What a bacterial YtkA-like domain asks of a nanobody

What should a binder do with a tryptophan that sits on a strand, within reach, with acidic residues close by? That is the most distinctive feature of this site on the target, a YtkA-like domain-containing protein from bacteria. The binder is a nanobody, a single antibody domain that makes most of its contacts through three loops, CDR1, CDR2 and CDR3.

Target sequence: MNTLEVALERGQTAFRPGEEVRGTASWSLEEPPKAVEVRLYWHTQGKGDQDVEVVETTVLPGPGQMDRREFRFRLPEGPYSFSGKLISLLWAIEVVASPGDMAGRAGIVVSPSGREVVIGRPEGS
Starting binder sequence: EVQLLESGGGLVQAGDSLRLSCAASGRTFSILAMGWFRQAPGKEREFVAAITWVGGLIYYADSVKGRFTISRDNAKNTVYLQMNSLKPEDTAIYYCAALLKLRRGSVYQPDKYDYWGQGTQVTVSS

Backbone model:
Amino acid sequence: MNTLEVALERGQTAFRPGEEVRGTASWSLEEPPKAVEVRLYWHTQGKGDQDVEVVETTVLPGPGQMDRREFRFRLPEGPYSFSGKLISLLWAIEVVASPGDMAGRAGIVVSPSGREVVIGRPEGS
Amino acid sequence: EVQLLESGGGLVQAGDSLRLSCAASGRTFSILAMGWFRQAPGKEREFVAAITWVGGLIYYADSVKGRFTISRDNAKNTVYLQMNSLKPEDTAIYYCAALLKLRRGSVYQPDKYDYWGQGTQVTVSS
Repeated sequence: MNTLEVALERGQTAFRPGEEVRGTASWSLEEPPKAVEVRLYWHTQGKGDQDVEVVETTVLPGPGQMDRREFRFRLPEGPYSFSGKLISLLWAIEVVASPGDMAGRAGIVVSPSGREVVIGRPEGS
Repeated sequence: EVQLLESGGGLVQAGDSLRLSCAASGRTFSILAMGWFRQAPGKEREFVAAITWVGGLIYYADSVKGRFTISRDNAKNTVYLQMNSLKPEDTAIYYCAALLKLRRGSVYQPDKYDYWGQGTQVTVSS
């Protein structure tokens, strides 16, 4: 059984643009990986045009079959997380192992207030 | 360097199915998406479908939704395009492409793809 996990430092899941996100990627694989990466990305979900961007990738050198590595990313200025009725913008950090592209993910919120409850209210700004 | 090899093209009748394959080799761990594009004579290369290695996201052109299915083999860096209910207007050279960077809109844009296969011909007769 292959397992991969992203755990955020202090369990923090909401951040402001420009903040540093820190955490730990851990995995236990049935076969030794050739590569393991940690990716910071966002994508849209819902109706209308779908999109995705990988903002930053950290390659983890010399990955073991069972391993645990720290990571950090400085968040860009945007886009902001939001939850709309028709479309949402979702940020995530994933750890992925090759070959096989097995992955583990943790979602985060990126917003100007650094609070989870800010998302989805762009009108009136 | 990444090398891409398409296979599975051919001549079929309208309403038939074909399955295209694209095998990637070389520095495949840097691939973030693979896509299929097609080009009919006298036309520009157009987006057909793509699958990302990030989030497992799948995209289709409107003209093929419901008829074509993109999938991948997680162990082999191979993508497949299952083409059902083929129509004469699906006739084209089908190209596999690999994308090393995912930026806004890049999945749909042929000029953003870093590596290309040589193409496989699909001909659908009426």

Residues are numbered sequentially along each chain, not by an antibody scheme. Every structure and every change in binding described here is computed by a model; none has been measured.

The tryptophan is target Trp42. Around it lie target Tyr41, His43, Val52 and Val54, which offer greasy or aromatic surface, and the charged Arg39, Asp51, Glu53 and Asp101. In the starting design, CDR3 covers Trp42 with binder Arg104 and lays Leu102 along Val52 and Val54, while CDR2 spreads over Arg39, Tyr41 and His43. This design is the first reference, and each candidate is compared with the reference of its moment.

Take CDR3 first. Rate Gly105Ile as a modification to the binder's binding. Result: Harmful, most likely, and by a large margin. In the reference, the backbone of binder Gly105 hydrogen-bonds to target Asp51. With isoleucine, that bond gives way to a backbone-to-backbone one with target Val52. Perhaps a bulky side chain does not fit where glycine has none. The reference stands.

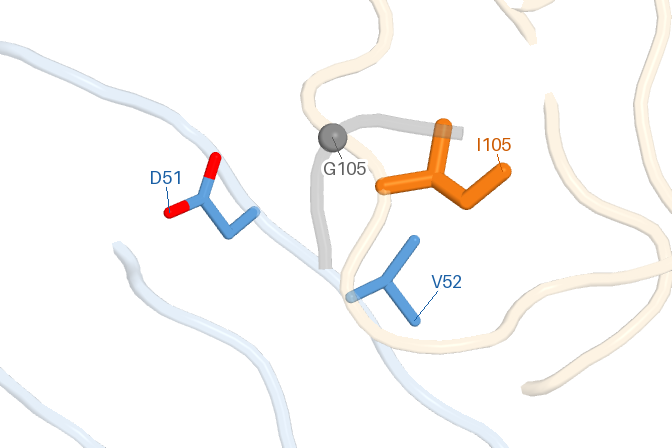
Close-up of Gly105Ile, with the old side chain gray, the new one orange, and the target's Asp51 and Val52 blue. In every panel, a dashed line is a polar contact in that particular model; the text goes by what most predictions agree on, which may be fewer bonds.

Now CDR2. Hypothetically, would Val54Ile make this binder worse at binding the target or better? Result: Worse, the model predicts. Binder Val54 touches target Arg39, Tyr41 and Val54; isoleucine keeps all three and adds Glu94. Neighboring binder Trp53, however, loses its contact and hydrogen bond with target Asp101, which may be the cost. The reference is unchanged.

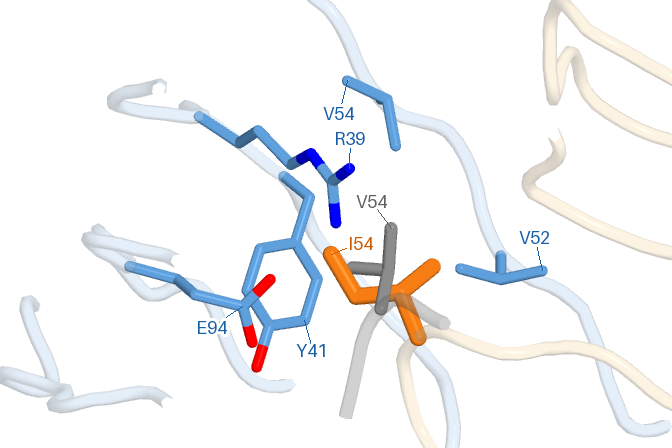
Close-up of Val54Ile near target Arg39, Tyr41, Val52, Val54 and Glu94.

Two places earlier in the same loop is a small polar residue. Is Thr52Tyr expected to increase the affinity of the binder for the target? Result: No; a decrease is expected. Thr52 only grazes target Val52, whereas tyrosine rests fully against it. Meanwhile binder Val54 loses target Arg39, and Leu102 loses its backbone hydrogen bond with target Val54. The large ring may be disturbing its neighbors. The mutation is dropped.

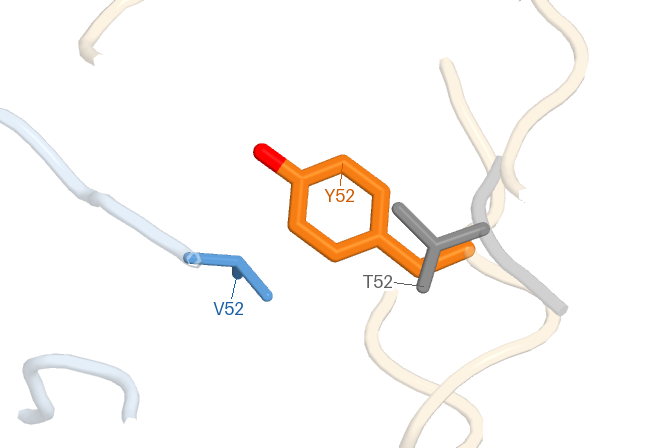
Close-up of Thr52Tyr beside target Val52.

What of the far end of CDR2? Rate Leu57Ile as a modification to the binder's binding. Result: Harmful, most likely. Binder Leu57 lies against target His43 and Val52, and isoleucine keeps both while adding Gln50. The contacts therefore do not explain the predicted loss. The reference keeps leucine.

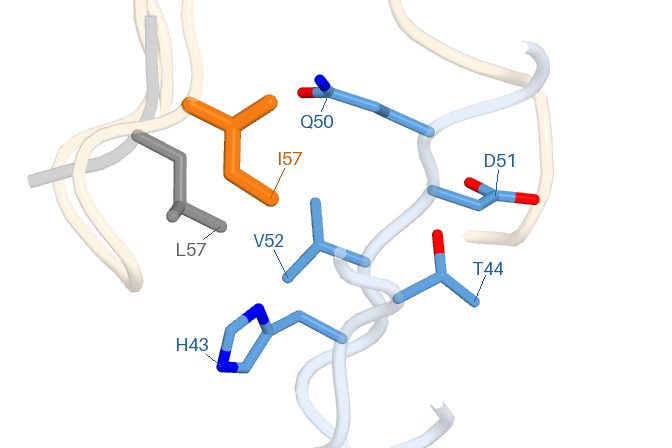
Close-up of Leu57Ile among target His43, Thr44, Gln50, Asp51 and Val52.

Return to position 52 with a greasy side chain smaller than tyrosine. Hypothetically, would Thr52Ile make this binder worse at binding the target or better? Result: Neither better nor worse, by prediction. Isoleucine grazes target Val52 just as threonine does. Elsewhere, binder Tyr59 gains a hydrogen bond to the backbone of target Asp51, while Phe29 loses Ala35 and Trp53 loses its hydrogen bond to Asp101. Gains and losses may roughly cancel. The reference stays put.

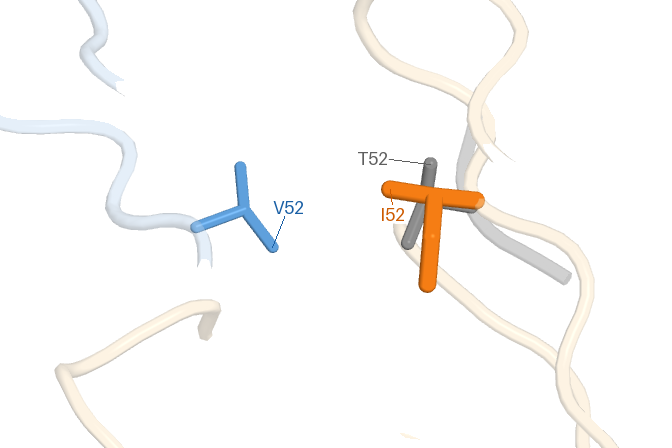
Close-up of Thr52Ile beside target Val52.

The next candidate carries two mutations in CDR2, Val54Ile and Gly55Leu. Is the pair expected to increase the affinity of the binder for the target? Result: Yes, an increase is expected. Ile54 touches target Tyr41, Val54 and Glu94, giving up Arg39. Gly55 merely brushes the target, but Leu55 settles on Tyr41 and His43. Binder Arg104 also forms a salt bridge with target Asp51. Since Val54Ile alone is predicted to hurt, the gain depends on Leu55 being present, plausibly through its added greasy surface. Both mutations enter the new reference.

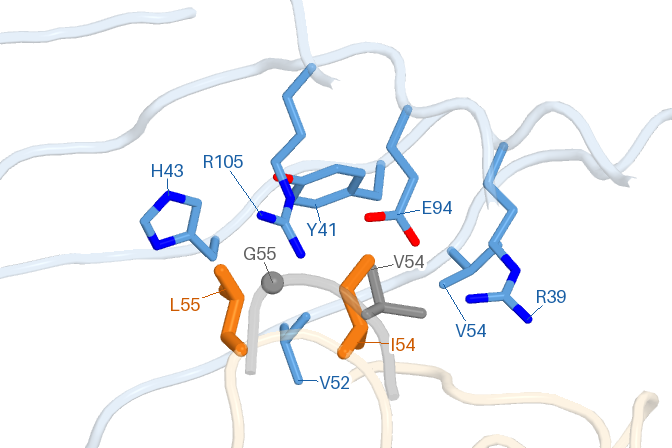
Close-up of Val54Ile with Gly55Leu near target Arg39, Tyr41, His43, Val52, Val54, Glu94 and Arg105.

Can larger aromatic side chains do more? Rate Phe29Trp in CDR1 together with Arg104Tyr in CDR3 as a modification to the binder's binding. Result: Harmful, most likely, and severely so. In the reference, binder Phe29 nestles among target residues that include Ala35, Val96 and Ser98, and Arg104 covers Trp42 and pairs with Asp51. The model cannot place the double mutant with confidence, so its new contacts are unknown. Tyrosine does lack arginine's positive charge, but the pair cannot say which mutation does the damage. Neither is kept.

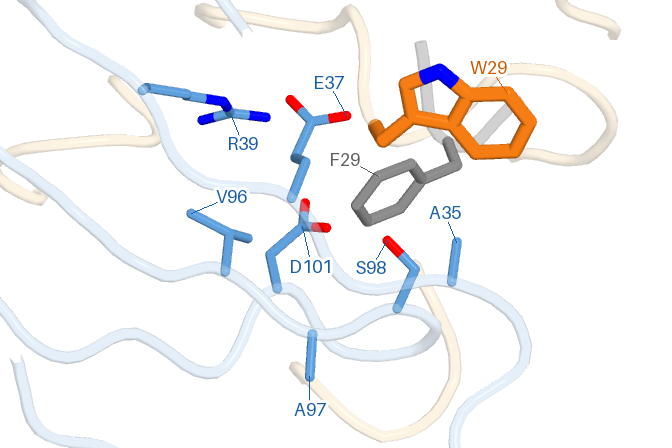
Close-up of Phe29Trp near target Ala35, Glu37, Arg39, Val96, Ala97, Ser98 and Asp101.

Target Arg39 is positively charged, so might an acid help? Hypothetically, would Leu32Asp in CDR1 with Leu55Trp in CDR2 make this binder worse at binding the target or better? Result: Worse, by a large predicted margin. Binder Leu32 lies on target Arg39 and Val54, and Leu55 on Tyr41 and His43. Again the model finds no placement it trusts, so the contacts give no explanation and the blame cannot be divided. The reference holds.

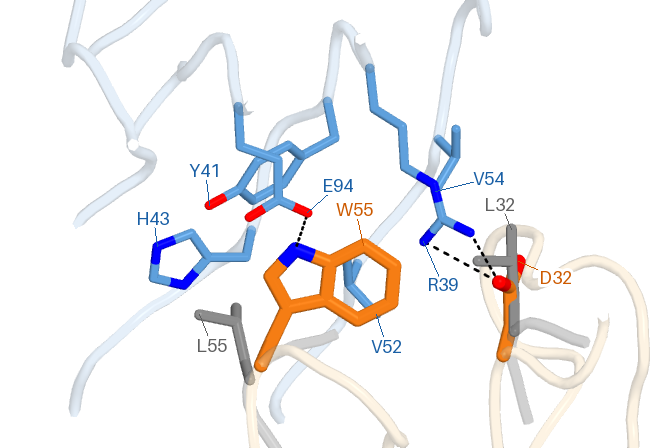
Close-up of Leu32Asp with Leu55Trp near target Arg39, Tyr41, His43, Val52, Val54 and Glu94.

How much does one CDR3 leucine matter? Is Leu102Ala expected to increase the affinity of the binder for the target? Result: No; a large decrease is expected. Binder Leu102 covers target Val52 and Val54 and shares a backbone hydrogen bond with Val54. The alanine version has no reliable modelled placement, but alanine is smaller and would offer these valines less greasy surface, a likely reason for the loss. Leucine stays.

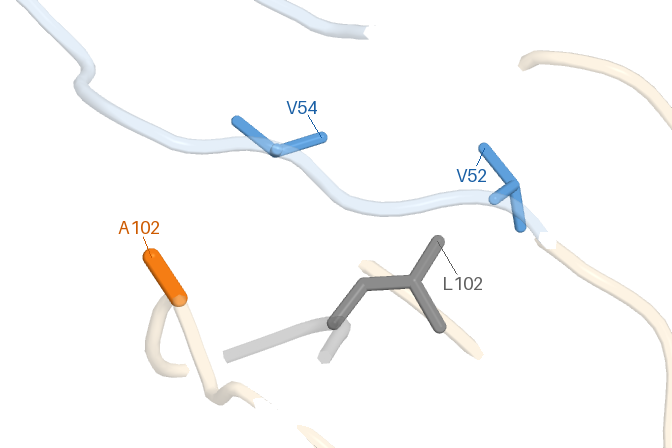
Close-up of Leu102Ala, laid onto the earlier design's pose, beside target Val52 and Val54.

Then does a side chain of leucine's own size suffice? Rate Leu102Ile with Arg103Tyr, both in CDR3, as a modification to the binder's binding. Result: Harmful, most likely, and strongly. Ile102 keeps target Val52 and the backbone hydrogen bond with Val54 but loses its side-chain contact with Val54. Tyr103 only skims Val52 and Glu53, where Arg103 formed a salt bridge with Glu53. Losing that charge pairing may contribute, though the two mutations are not separated. The reference remains.

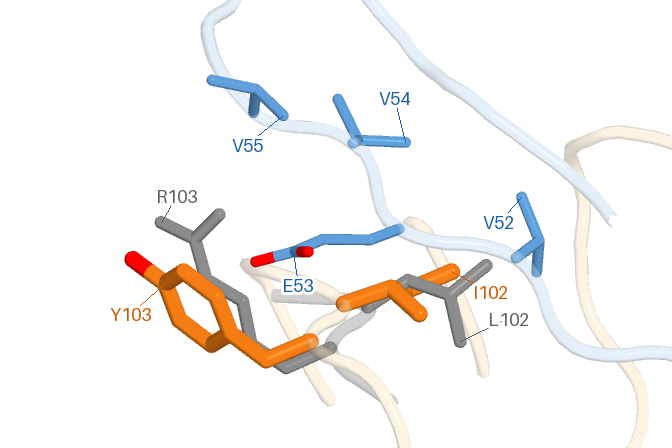
Close-up of Leu102Ile with Arg103Tyr near target Val52, Glu53, Val54 and Val55.

Position 52 has had tyrosine and isoleucine. Hypothetically, would Thr52Val make this binder worse at binding the target or better? Result: Better, according to the model. Threonine hardly meets target Val52, while valine sits firmly against it, a compact greasy match that may account for the gain. Leu55 also reaches target Arg105, although Ile54 loses Val54 and Glu94. Val52 joins Ile54 and Leu55 in the new reference.

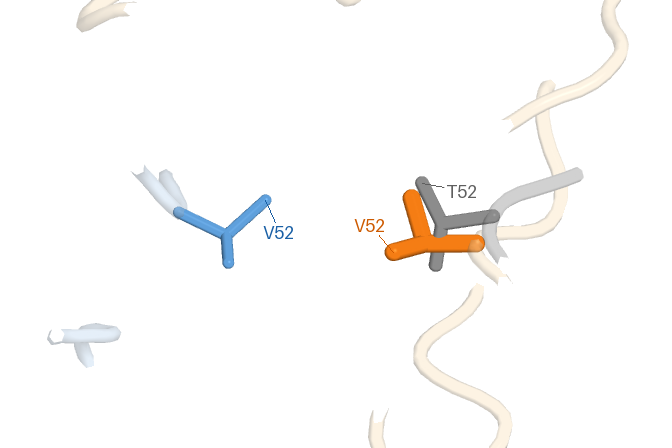
Close-up of Thr52Val beside target Val52.

Back to the residue over the tryptophan. Is Arg104Leu expected to increase the affinity of the binder for the target? Result: No; a large decrease is expected. Binder Arg104 lies on target Trp42. Leu104 leaves it, touching Asp51 instead and gaining a backbone hydrogen bond to Glu53. Leucine brings no positive charge to this acidic corner, which may be why the new contacts do not compensate. Arginine stays.

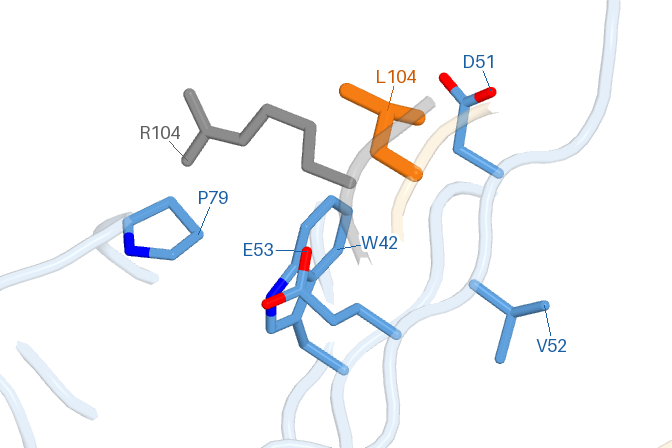
Close-up of Arg104Leu near target Trp42, Asp51, Val52, Glu53 and Pro79.

Would a polar side chain be tolerated where isoleucine is not? Rate Gly105Asn as a modification to the binder's binding. Result: Harmful, most likely, and again by a wide margin. The backbone hydrogen bond from Gly105 to target Asp51 disappears, and asparagine only skims that residue. As with isoleucine, the likely problem is having a side chain here at all. Glycine is retained.

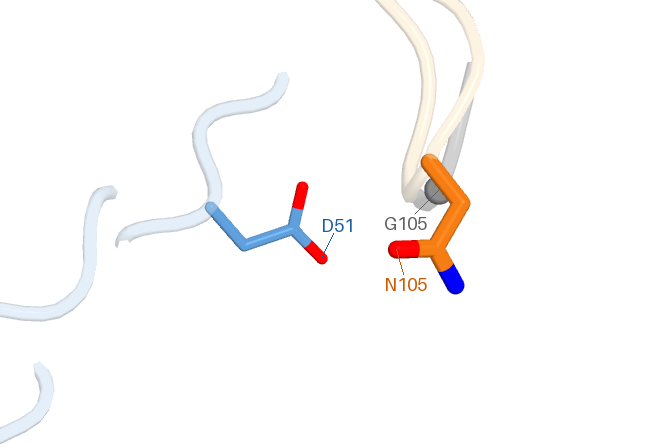
Close-up of Gly105Asn beside target Asp51.

Now the acid in CDR1 is tried by itself. Hypothetically, would Leu32Asp make this binder worse at binding the target or better? Result: Worse, and far worse by prediction. Both leucine and aspartate touch target Arg39 and Val54 only lightly, so direct contacts do not explain the size of the drop. A charged side chain beside greasy Val54 may be unfavorable. The reference is unchanged.

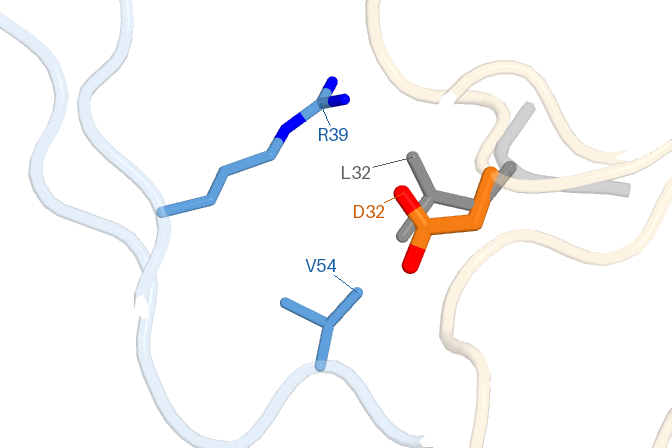
Close-up of Leu32Asp beside target Arg39 and Val54.

The next candidate pairs Trp53Arg in CDR2 with Arg103Tyr in CDR3. Is it expected to increase the affinity of the binder for the target? Result: No; a decrease is expected. Trp53 has no steady contact in this reference, and Arg53 gains a salt bridge with target Asp101 and a hydrogen bond to Ser98, but it also sits near the like-charged Arg39. Tyr103 rests on Glu53, while the hydrogen bond from Arg103's side chain to the backbone of Val54 is lost. Those losses may outweigh the new pairing, but the shares are unknown. Neither mutation is kept.

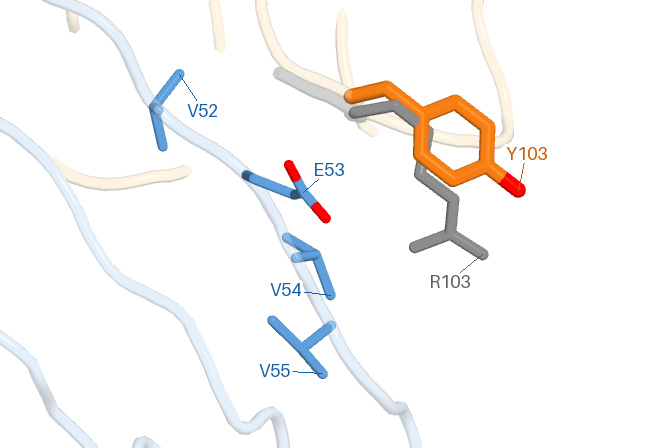
Close-up of Arg103Tyr near target Val52, Glu53, Val54 and Val55.

Finally, does a more flexible neighbor rescue the acid? Rate Ser30Gly with Leu32Asp, both in CDR1, as a modification to the binder's binding. Result: Harmful, most likely, and heavily. Position 30 has no steady contact before or after. Asp32 now does form a salt bridge with target Arg39, yet the prediction is still poor. One charge pair may not repay the cost of placing an acid beside Val54. The reference stands.

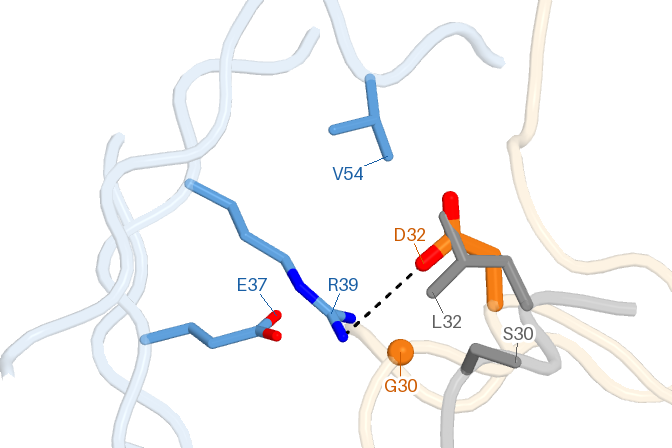
Close-up of Leu32Asp with Ser30Gly near target Glu37, Arg39 and Val54.

The best design overall is therefore the reference carrying Thr52Val, Val54Ile and Gly55Leu. It is predicted to bind better than the start, and its modelled interface is held with moderate confidence.

Final binder sequence: EVQLLESGGGLVQAGDSLRLSCAASGRTFSILAMGWFRQAPGKEREFVAAIVWILGLIYYADSVKGRFTISRDNAKNTVYLQMNSLKPEDTAIYYCAALLKLRRGSVYQPDKYDYWGQGTQVTVSS

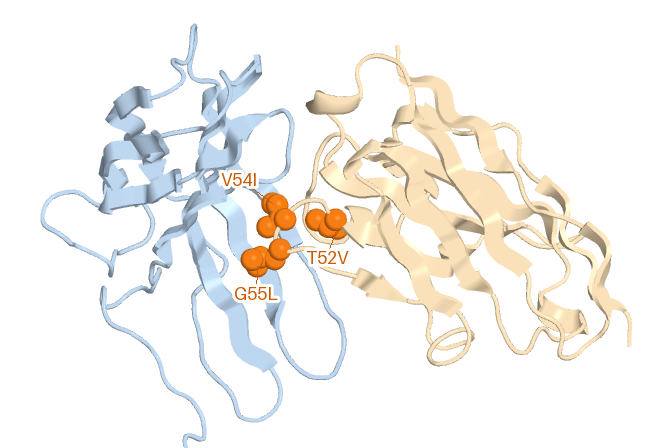
The whole final complex, target pale blue and binder pale orange, with the side chains that differ from the start shown as orange spheres.

What, then, does this target want from a binder? The predictions favor a greasy CDR2 against the strands: compact valine at position 52, leucine at 57, and isoleucine at 54 when leucine accompanies it at 55. In CDR3 they favor leucine at 102 over target Val52 and Val54, arginine at 104 over Trp42 near the acids, and a bare glycine at 105, whose backbone bonds to Asp51. Binder Tyr59 and Tyr108 meet Gln50, though neither is tested. The predictions disfavor aspartate at 32, even when it pairs with Arg39, any side chain tried at 105, and alanine at 102. Arginine at 103 also looks worth keeping, but its replacement is tried only alongside other mutations, so that lesson is tentative, as is any verdict on tryptophan at 29 or 55.